The site on this bacterial DUF1857 family protein poses a mixed chemical problem. Nonpolar and aromatic side chains, among them Y134, L135, L142, F71 and W89, lie alongside charged ones such as R120, D68 and E145. A binder has to cover the former without burying the latter unpaired. The structures and outcomes described here are all predictions, with no binding measurements behind them.

Target: MKNSPLEFEHIVQVNDPLDRIGISLRRSELWEGLLLRARQPDRFNDALVCKSSEIVDNCFERRTEAGDQVFEETVTLKPEESIITKSSWKVNADSNHAESLTQIEEPEPNFLFVRFRYKRDIPAGPSGVDIAQYLKSAYVQLDSEAISKIRMMVEQRGLLNN

Starting binder: MLRRLIRRLFRVIIVFFDYPYPGASDDDPLKQLMYRLLEYPSPLERADRPWTPEEQERVNDLIDEVEAEMDRRRRRRRRRR

Predicted complex (target, then binder):
Amino acid sequence: MKNSPLEFEHIVQVNDPLDRIGISLRRSELWEGLLLRARQPDRFNDALVCKSSEIVDNCFERRTEAGDQVFEETVTLKPEESIITKSSWKVNADSNHAESLTQIEEPEPNFLFVRFRYKRDIPAGPSGVDIAQYLKSAYVQLDSEAISKIRMMVEQRGLLNN
Amino acid sequence: MLRRLIRRLFRVIIVFFDYPYPGASDDDPLKQLMYRLLEYPSPLERADRPWTPEEQERVNDLIDEVEAEMDRRRRRRRRRR
Repeated sequence: MKNSPLEFEHIVQVNDPLDRIGISLRRSELWEGLLLRARQPDRFNDALVCKSSEIVDNCFERRTEAGDQVFEETVTLKPEESIITKSSWKVNADSNHAESLTQIEEPEPNFLFVRFRYKRDIPAGPSGVDIAQYLKSAYVQLDSEAISKIRMMVEQRGLLNN
Repeated sequence: MLRRLIRRLFRVIIVFFDYPYPGASDDDPLKQLMYRLLEYPSPLERADRPWTPEEQERVNDLIDEVEAEMDRRRRRRRRRR
């Protein structure tokens, strides 16, 4: 089966400007949540087991286990701006690469969004199945859920401190 | 019921396709389980026909099998130390 490239991005709105009762996240609070997800992705997906090194020069290594597969990933940070994750592995002497970008965007003050970008190869699926569309749907759903979880954690902390 | 099942589905989809399981041989049990799971239409792709209760049960059983197989592989890797 032939592999094909996937390049995909989507945007999740973090603050709801129509919800005047809800707490708006500060950029620093959103960053802390996204960094937590990057350092401990198994807190957001329990099918993974992860260990991260210490951060040195805004970079760290992450070892991710998915079943019997082990991945070494390099995570590069621009604090309160972006997180870039690069993964590589070998299959039958061929090098394979995947990367992702998580980018905070603030077009107007306190109007926060997160852009997610993915680049990787995917196999052709069984006849009649569009794996690329399935995977895009999974990215959108799980990234949106991660933002909701981060928002909940911040709101719970805000309720305790107000 | 359905939101939790969809969340579980997409989590295993991400694990399988974000990591190099697709490069495994065609007789790999995890690959076979994942391809059986993919024969059910995505709930987001087929909004006009949601899964029947029977389909939901079958999908849940397949996800249980995928998760169990991944856990067994993790345990085997640990024992090889």

The binder has 81 residues in three helices, with helix 1 supplying most of the interface. Each design is made from and compared with the best one so far, called the reference.

## Design 1: positions 7, 38 and 70

When you swap R to K at position 7, L to K at 38 and M to L at 70, predicted affinity falls sharply. No reliable pose emerges, so the new contacts are unknown. Binder L38 sits against target V129 and Y134, where a charge plausibly fits badly, but the swaps cannot be separated. The start remains the reference.

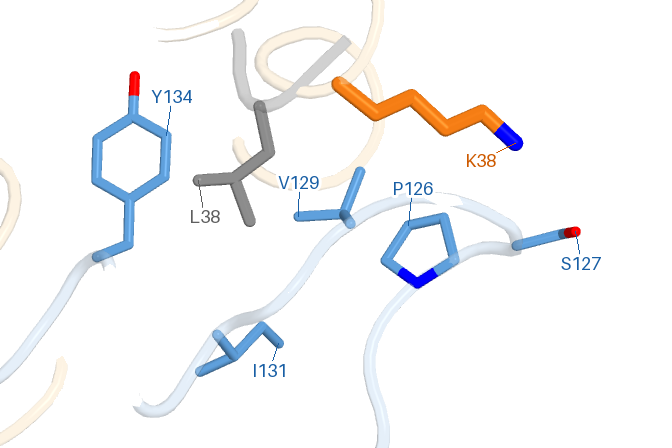
L to K at 38, overlaid on the earlier pose near target V129, I131 and Y134, with the old side chain gray, the new one orange and the target blue. The close-ups each come from a single predicted structure, whose polar contacts are dashed; the text follows the consensus of the predictions, so the two can differ.

## Design 2: positions 20, 44 and 74

This design swaps P to K at position 20, L to R at 44 and R to W at 74, and is predicted to be strongly destabilizing for binding. Again the pose is uncertain. Nonpolar residues touching target W89 and S137 become charged, and a bulky ring arrives at the interface edge. Any of these could be responsible, and none is kept.

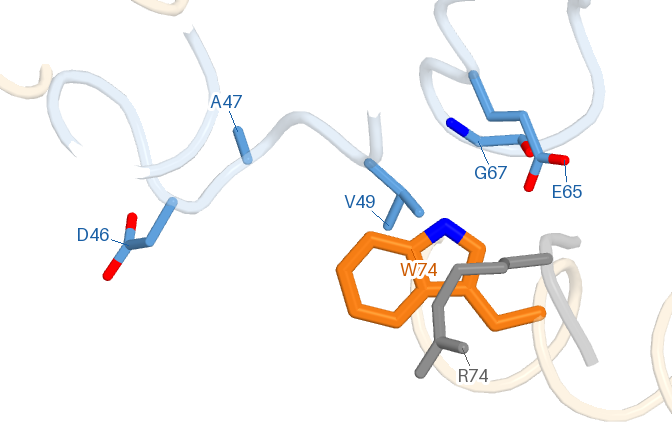
R to W at 74, overlaid on the earlier pose near target A47, V49 and G67.

## Design 3: positions 2, 10 and 20

The verdict on L to Y at position 2, F to Y at 10 and P to Y at 20 is improved predicted binding. Binder Y2 has no lasting contact, and Y10 keeps most of the phenylalanine's partners but loses target L142. Position 20 moves from target W89 to A66 and G67, while binder P22 takes over W89. This wider coverage may explain the gain. All three swaps enter the reference.

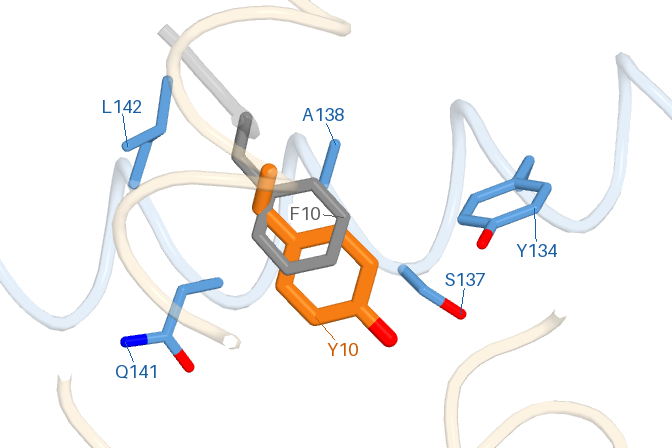
F to Y at 10, beside target Y134, S137, A138, Q141 and L142.

## Design 4: position 7

Incorporating R to V at position 7 is not expected to alter affinity appreciably. The salt bridge to target E145 gives way to contact with Q141, which suggests that this ion pair is replaceable. The reference keeps R7.

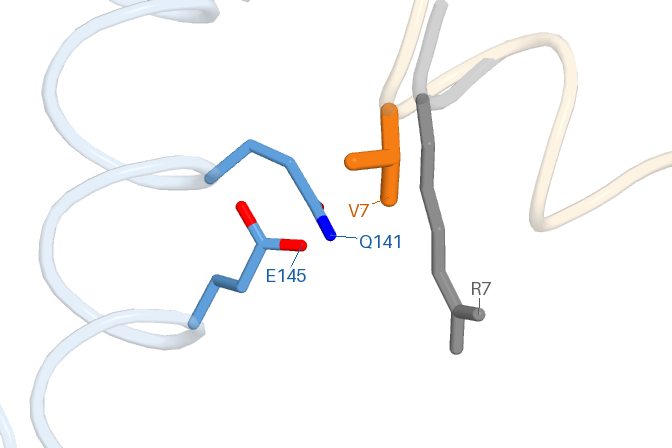
R to V at 7, beside target Q141 and E145.

## Design 5: position 13

The model suggests that I to V at position 13 leaves affinity higher than before. Valine retains target Y134 and adds A138. Being one carbon smaller, it may let helix 1 settle more closely against the target's helix. V13 is carried forward.

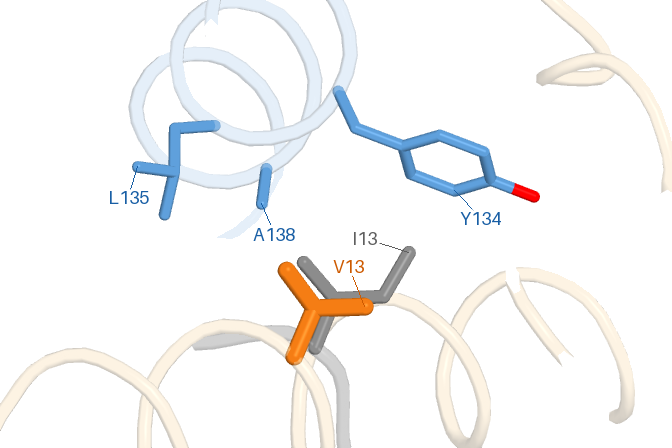
I to V at 13, beside target Y134, L135 and A138.

## Design 6: positions 22, 45 and 77

With P to H at position 22, E to D at 45 and R to A at 77, predicted affinity rises. Binder H22 keeps the contacts with target F71 and W89. Binder D45 hydrogen-bonds to target S137 and avoids the glutamate's close approach to D130, possibly easing repulsion. Binder A77 gives up hydrogen bonds to the backbone of target G67 and D68. The three share the credit and join the reference.

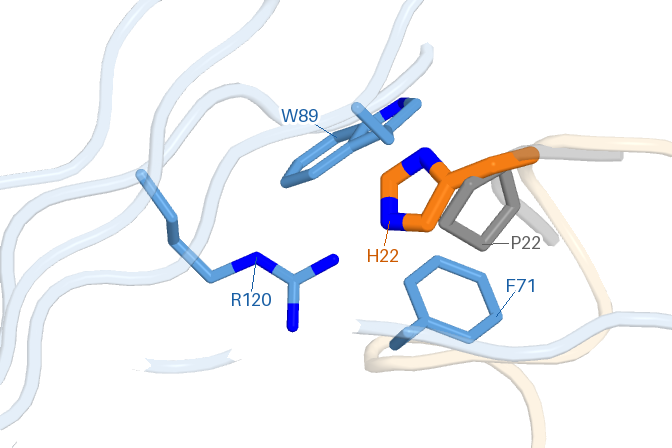
P to H at 22, beside target F71, W89 and R120.

## Design 7: position 17

The swap here is F to L at position 17, and it is computed to be about neutral for binding. Leucine meets the same target residues, P123, I131 and L135, and the backbone hydrogen bond to R120 survives. This patch apparently does not require an aromatic ring. F17 stays.

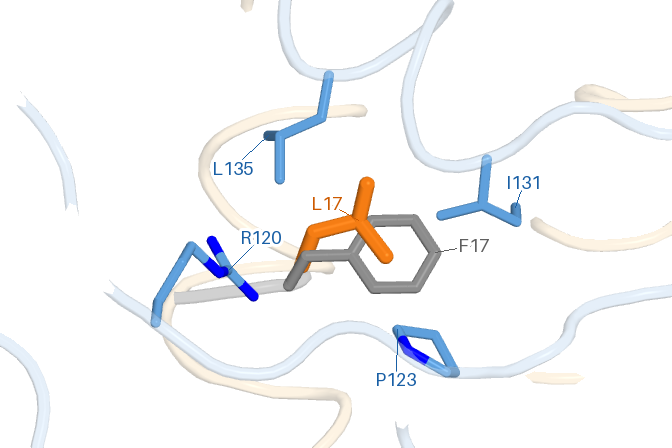
F to L at 17, beside target R120, P123, I131 and L135.

## Design 8: positions 54 and 74

For E to A at position 54 and R to M at 74, the verdict is better predicted binding. Position 54 makes no sustained contact either way. Binder M74 replaces a hydrogen bond to the backbone of target A47 with nonpolar contact on that residue, which may be less costly than holding a charge there. Both swaps are kept.

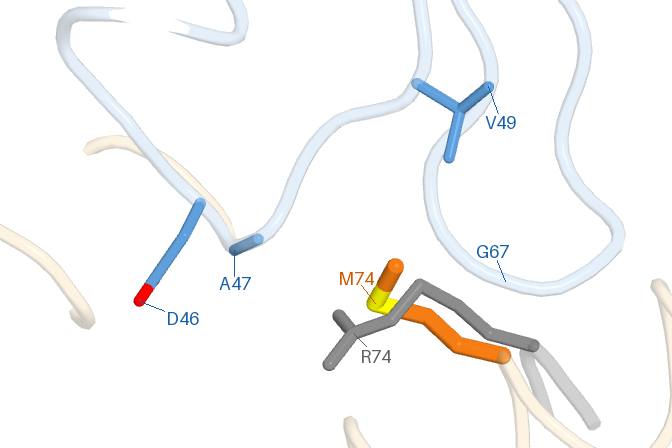
R to M at 74, beside target D46, A47, V49 and G67.

## Design 9: positions 3, 18 and 19

Incorporating R to P at position 3, D to P at 18 and Y to M at 19 is expected to reduce affinity greatly. The pose shifts. Binder P18 touches target L135 but cannot make the aspartate's salt bridge to R120 or hydrogen bond to Y139. Binder M19 keeps target F71 and reaches W89, but loses L48, T64 and A66. Prolines may also distort helix 1, so there are several possible causes. All are dropped.

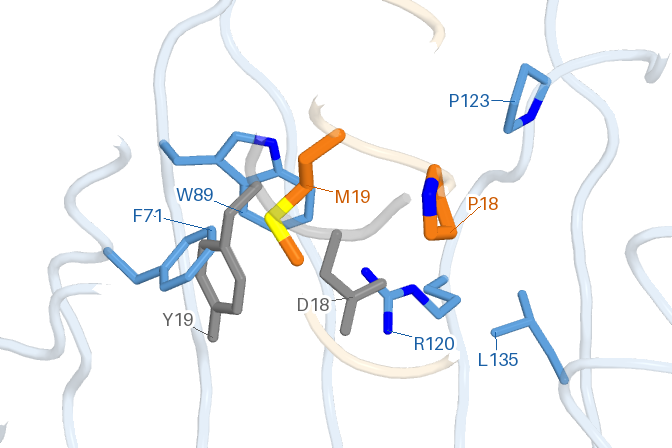
Y to M at 19 and D to P at 18, with the old binder overlaid on the new pose, near target F71, W89, R120 and L135.

## Design 10: position 73

In the model, R to V at position 73 leaves affinity lower than before. Both side chains only graze the target near G67, but binder Y20 loses its hydrogen bond to the G67 backbone. The arginine may therefore help indirectly, by supporting that arrangement. R73 stays.

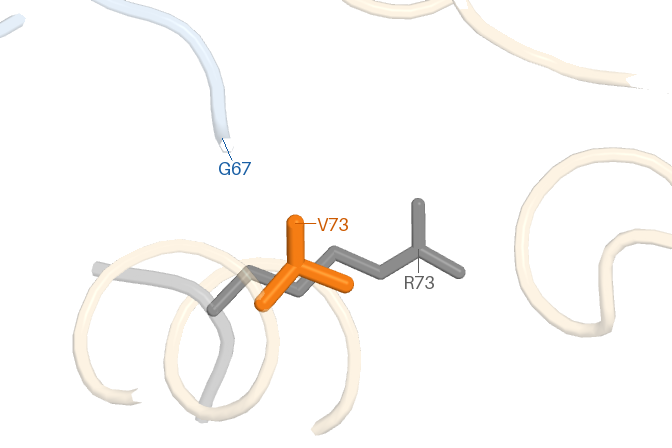
R to V at 73, beside target G67.

## Design 11: positions 17, 70 and 79

When you swap F to L at position 17, M to V at 70 and R to L at 79, predicted affinity roughly holds. Binder L17 again reproduces the phenylalanine's contacts, V70 merely brushes target A47, and L79 has no regular partner. Binder R11 loses its salt bridge to target D46 without an evident net penalty. The reference is unchanged.

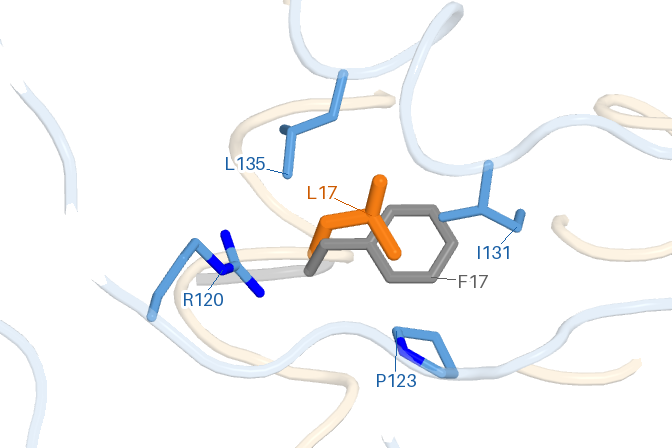
F to L at 17, near target R120, P123, I131 and L135.

## Design 12: position 19

This design changes Y to S at position 19 alone, and is predicted to be severely destabilizing for binding. Tyrosine spans target L48, T64, A66 and F71, whereas serine reaches only F71. The small polar side chain probably leaves a largely nonpolar pocket unfilled. Y19 is retained.

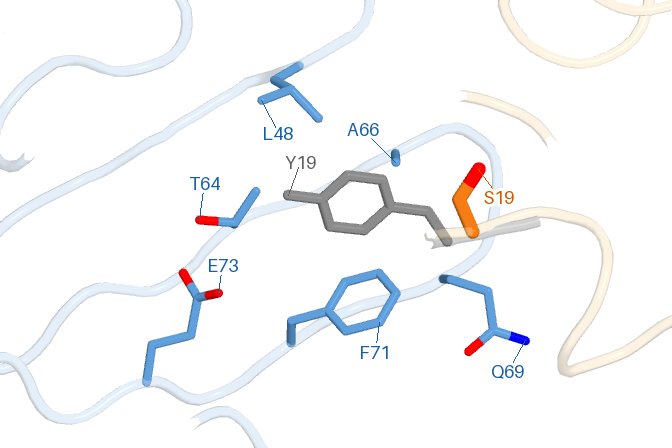
Y to S at 19, beside target L48, T64, A66 and F71.

## Design 13: positions 11, 21 and 22

The verdict on R to A at position 11, Y to A at 21 and H to F at 22 is reduced predicted binding. The alanines forfeit a salt bridge to target D46 and a hydrogen bond to N3. Binder F22 stays on target W89 but cannot hydrogen-bond to it, and trades F71 for N3, D121 and P123. The combined loss of polar pairings may be the cost. None of the swaps is kept.

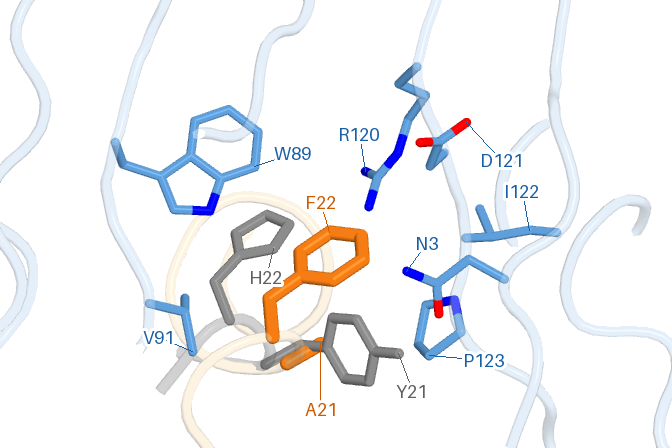
H to F at 22 and Y to A at 21, near target N3, W89, D121 and P123.

## Design 14: positions 19, 21 and 78

Incorporating Y to W at position 19, Y to L at 21 and R to K at 78 is expected to cut affinity sharply. Binder W19 keeps the tyrosine's partners and adds target E73, L21 loses the hydrogen bond to target N3, and K78 skims target V49. These contacts do not account for so large a fall, though tryptophan may fit the pocket poorly. The reference stands.

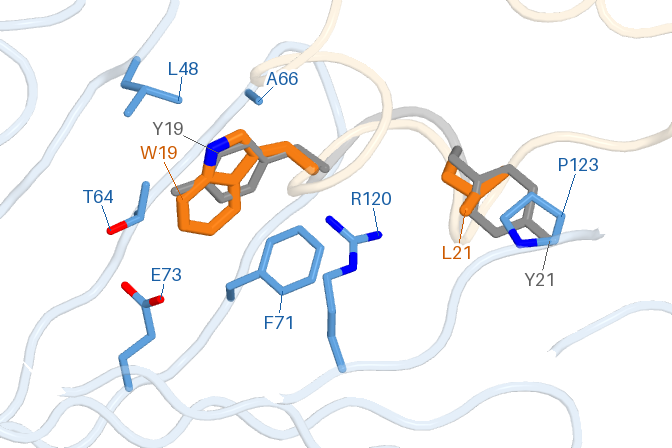
Y to W at 19 and Y to L at 21, near target L48, F71, E73 and P123.

## Design 15: positions 15, 36 and 41

The model suggests that V to L at position 15, R to A at 36 and P to V at 41 together raise affinity. Binder L15 stays on target A47, and position 36 remains without a steady partner. Binder V41 rests against target Y134, which proline hardly reached, while Y35 and E39 gain target G125 and P126. A closer fit of helix 2 is a plausible explanation. This becomes the reference.

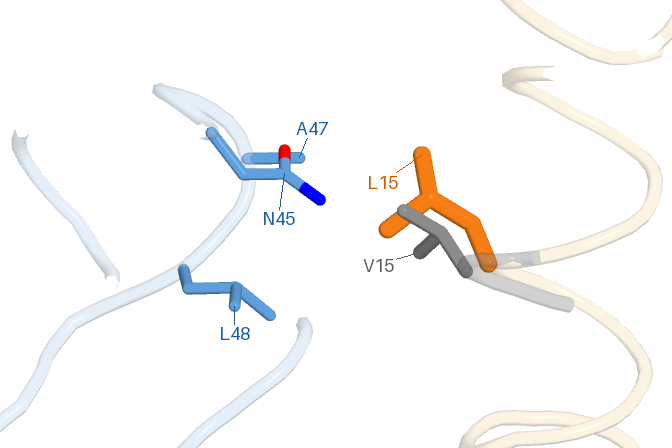
V to L at 15, beside target N45, A47 and L48.

## Design 16: positions 39, 73 and 76

With E to D at position 39, R to M at 73 and R to Y at 76, predicted affinity falls steeply. Binder D39 still meets target P126, but Y76 cannot form the arginine's salt bridge to target D68, and M73 makes only glancing contact. As in design 10, binder Y20 loses its hydrogen bond to target G67. Removing both arginines may loosen the hold on this acidic loop. The swaps are discarded.

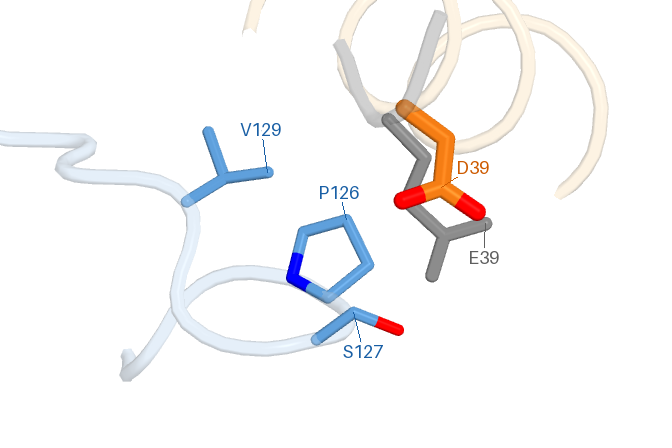
E to D at 39, beside target P126, S127 and V129.

## Design 17: positions 23, 42 and 79

The swaps are G to A at position 23, S to A at 42 and R to L at 79, and they are computed to be roughly neutral for binding. Binder A42 keeps target V129 but loses hydrogen bonds to G128 and Y134, while positions 23 and 79 contribute little contact. The salt bridge from binder R76 to target D68 also disappears, so its loss alone is unlikely to explain design 16. The reference stays.

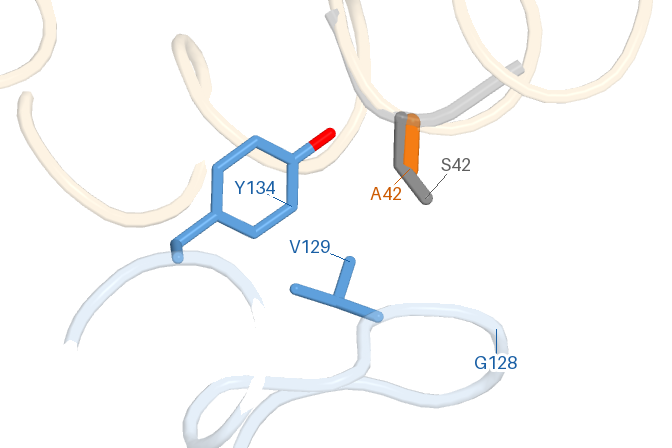
S to A at 42, beside target G128, V129 and Y134.

## What the target wants

The best overall is design 15, which has a confidently modelled interface and is predicted to bind far better than the start.

Final binder: MYRRLIRRLYRVVILFFDYYYHGASDDDPLKQLMYALLEYVSPLDRADRPWTPAEQERVNDLIDEVEAEMDRRMRRARRRR

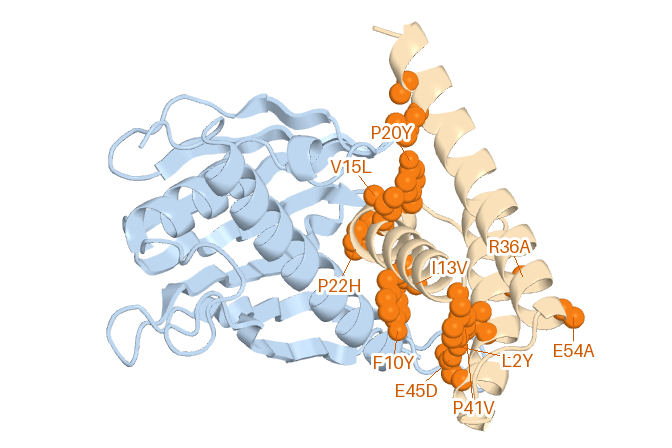
The final complex, with the target pale blue, the binder pale orange and side chains that differ from the start shown as orange spheres.

The predictions favor an interface carried by binder helix 1, with tyrosine at position 19 against target L48, T64, A66 and F71. They prefer valine to isoleucine at 13 and accept either phenylalanine or leucine at 17. Binder I14 covers target A138, Y139 and L142, although it was never varied. The polar partners worth preserving are binder D18 for target R120 and Y139, Y20 for the G67 backbone, and H22 for W89, though none was tested alone.

Around this core, the favored design places nonpolar binder residues at 38 and 41 against target Y134, and methionine at 74 against A47. Arginine at 73 is preferred despite its marginal contact, while the salt bridge at 7 and the hydrogen bonds at 42 appear dispensable.

The clearest things to avoid are serine at 19 and valine at 73. On weaker evidence from combined swaps, the predictions also discourage other replacements at 19, new prolines at 3 or 18, and positive charges at 20, 38 or 44.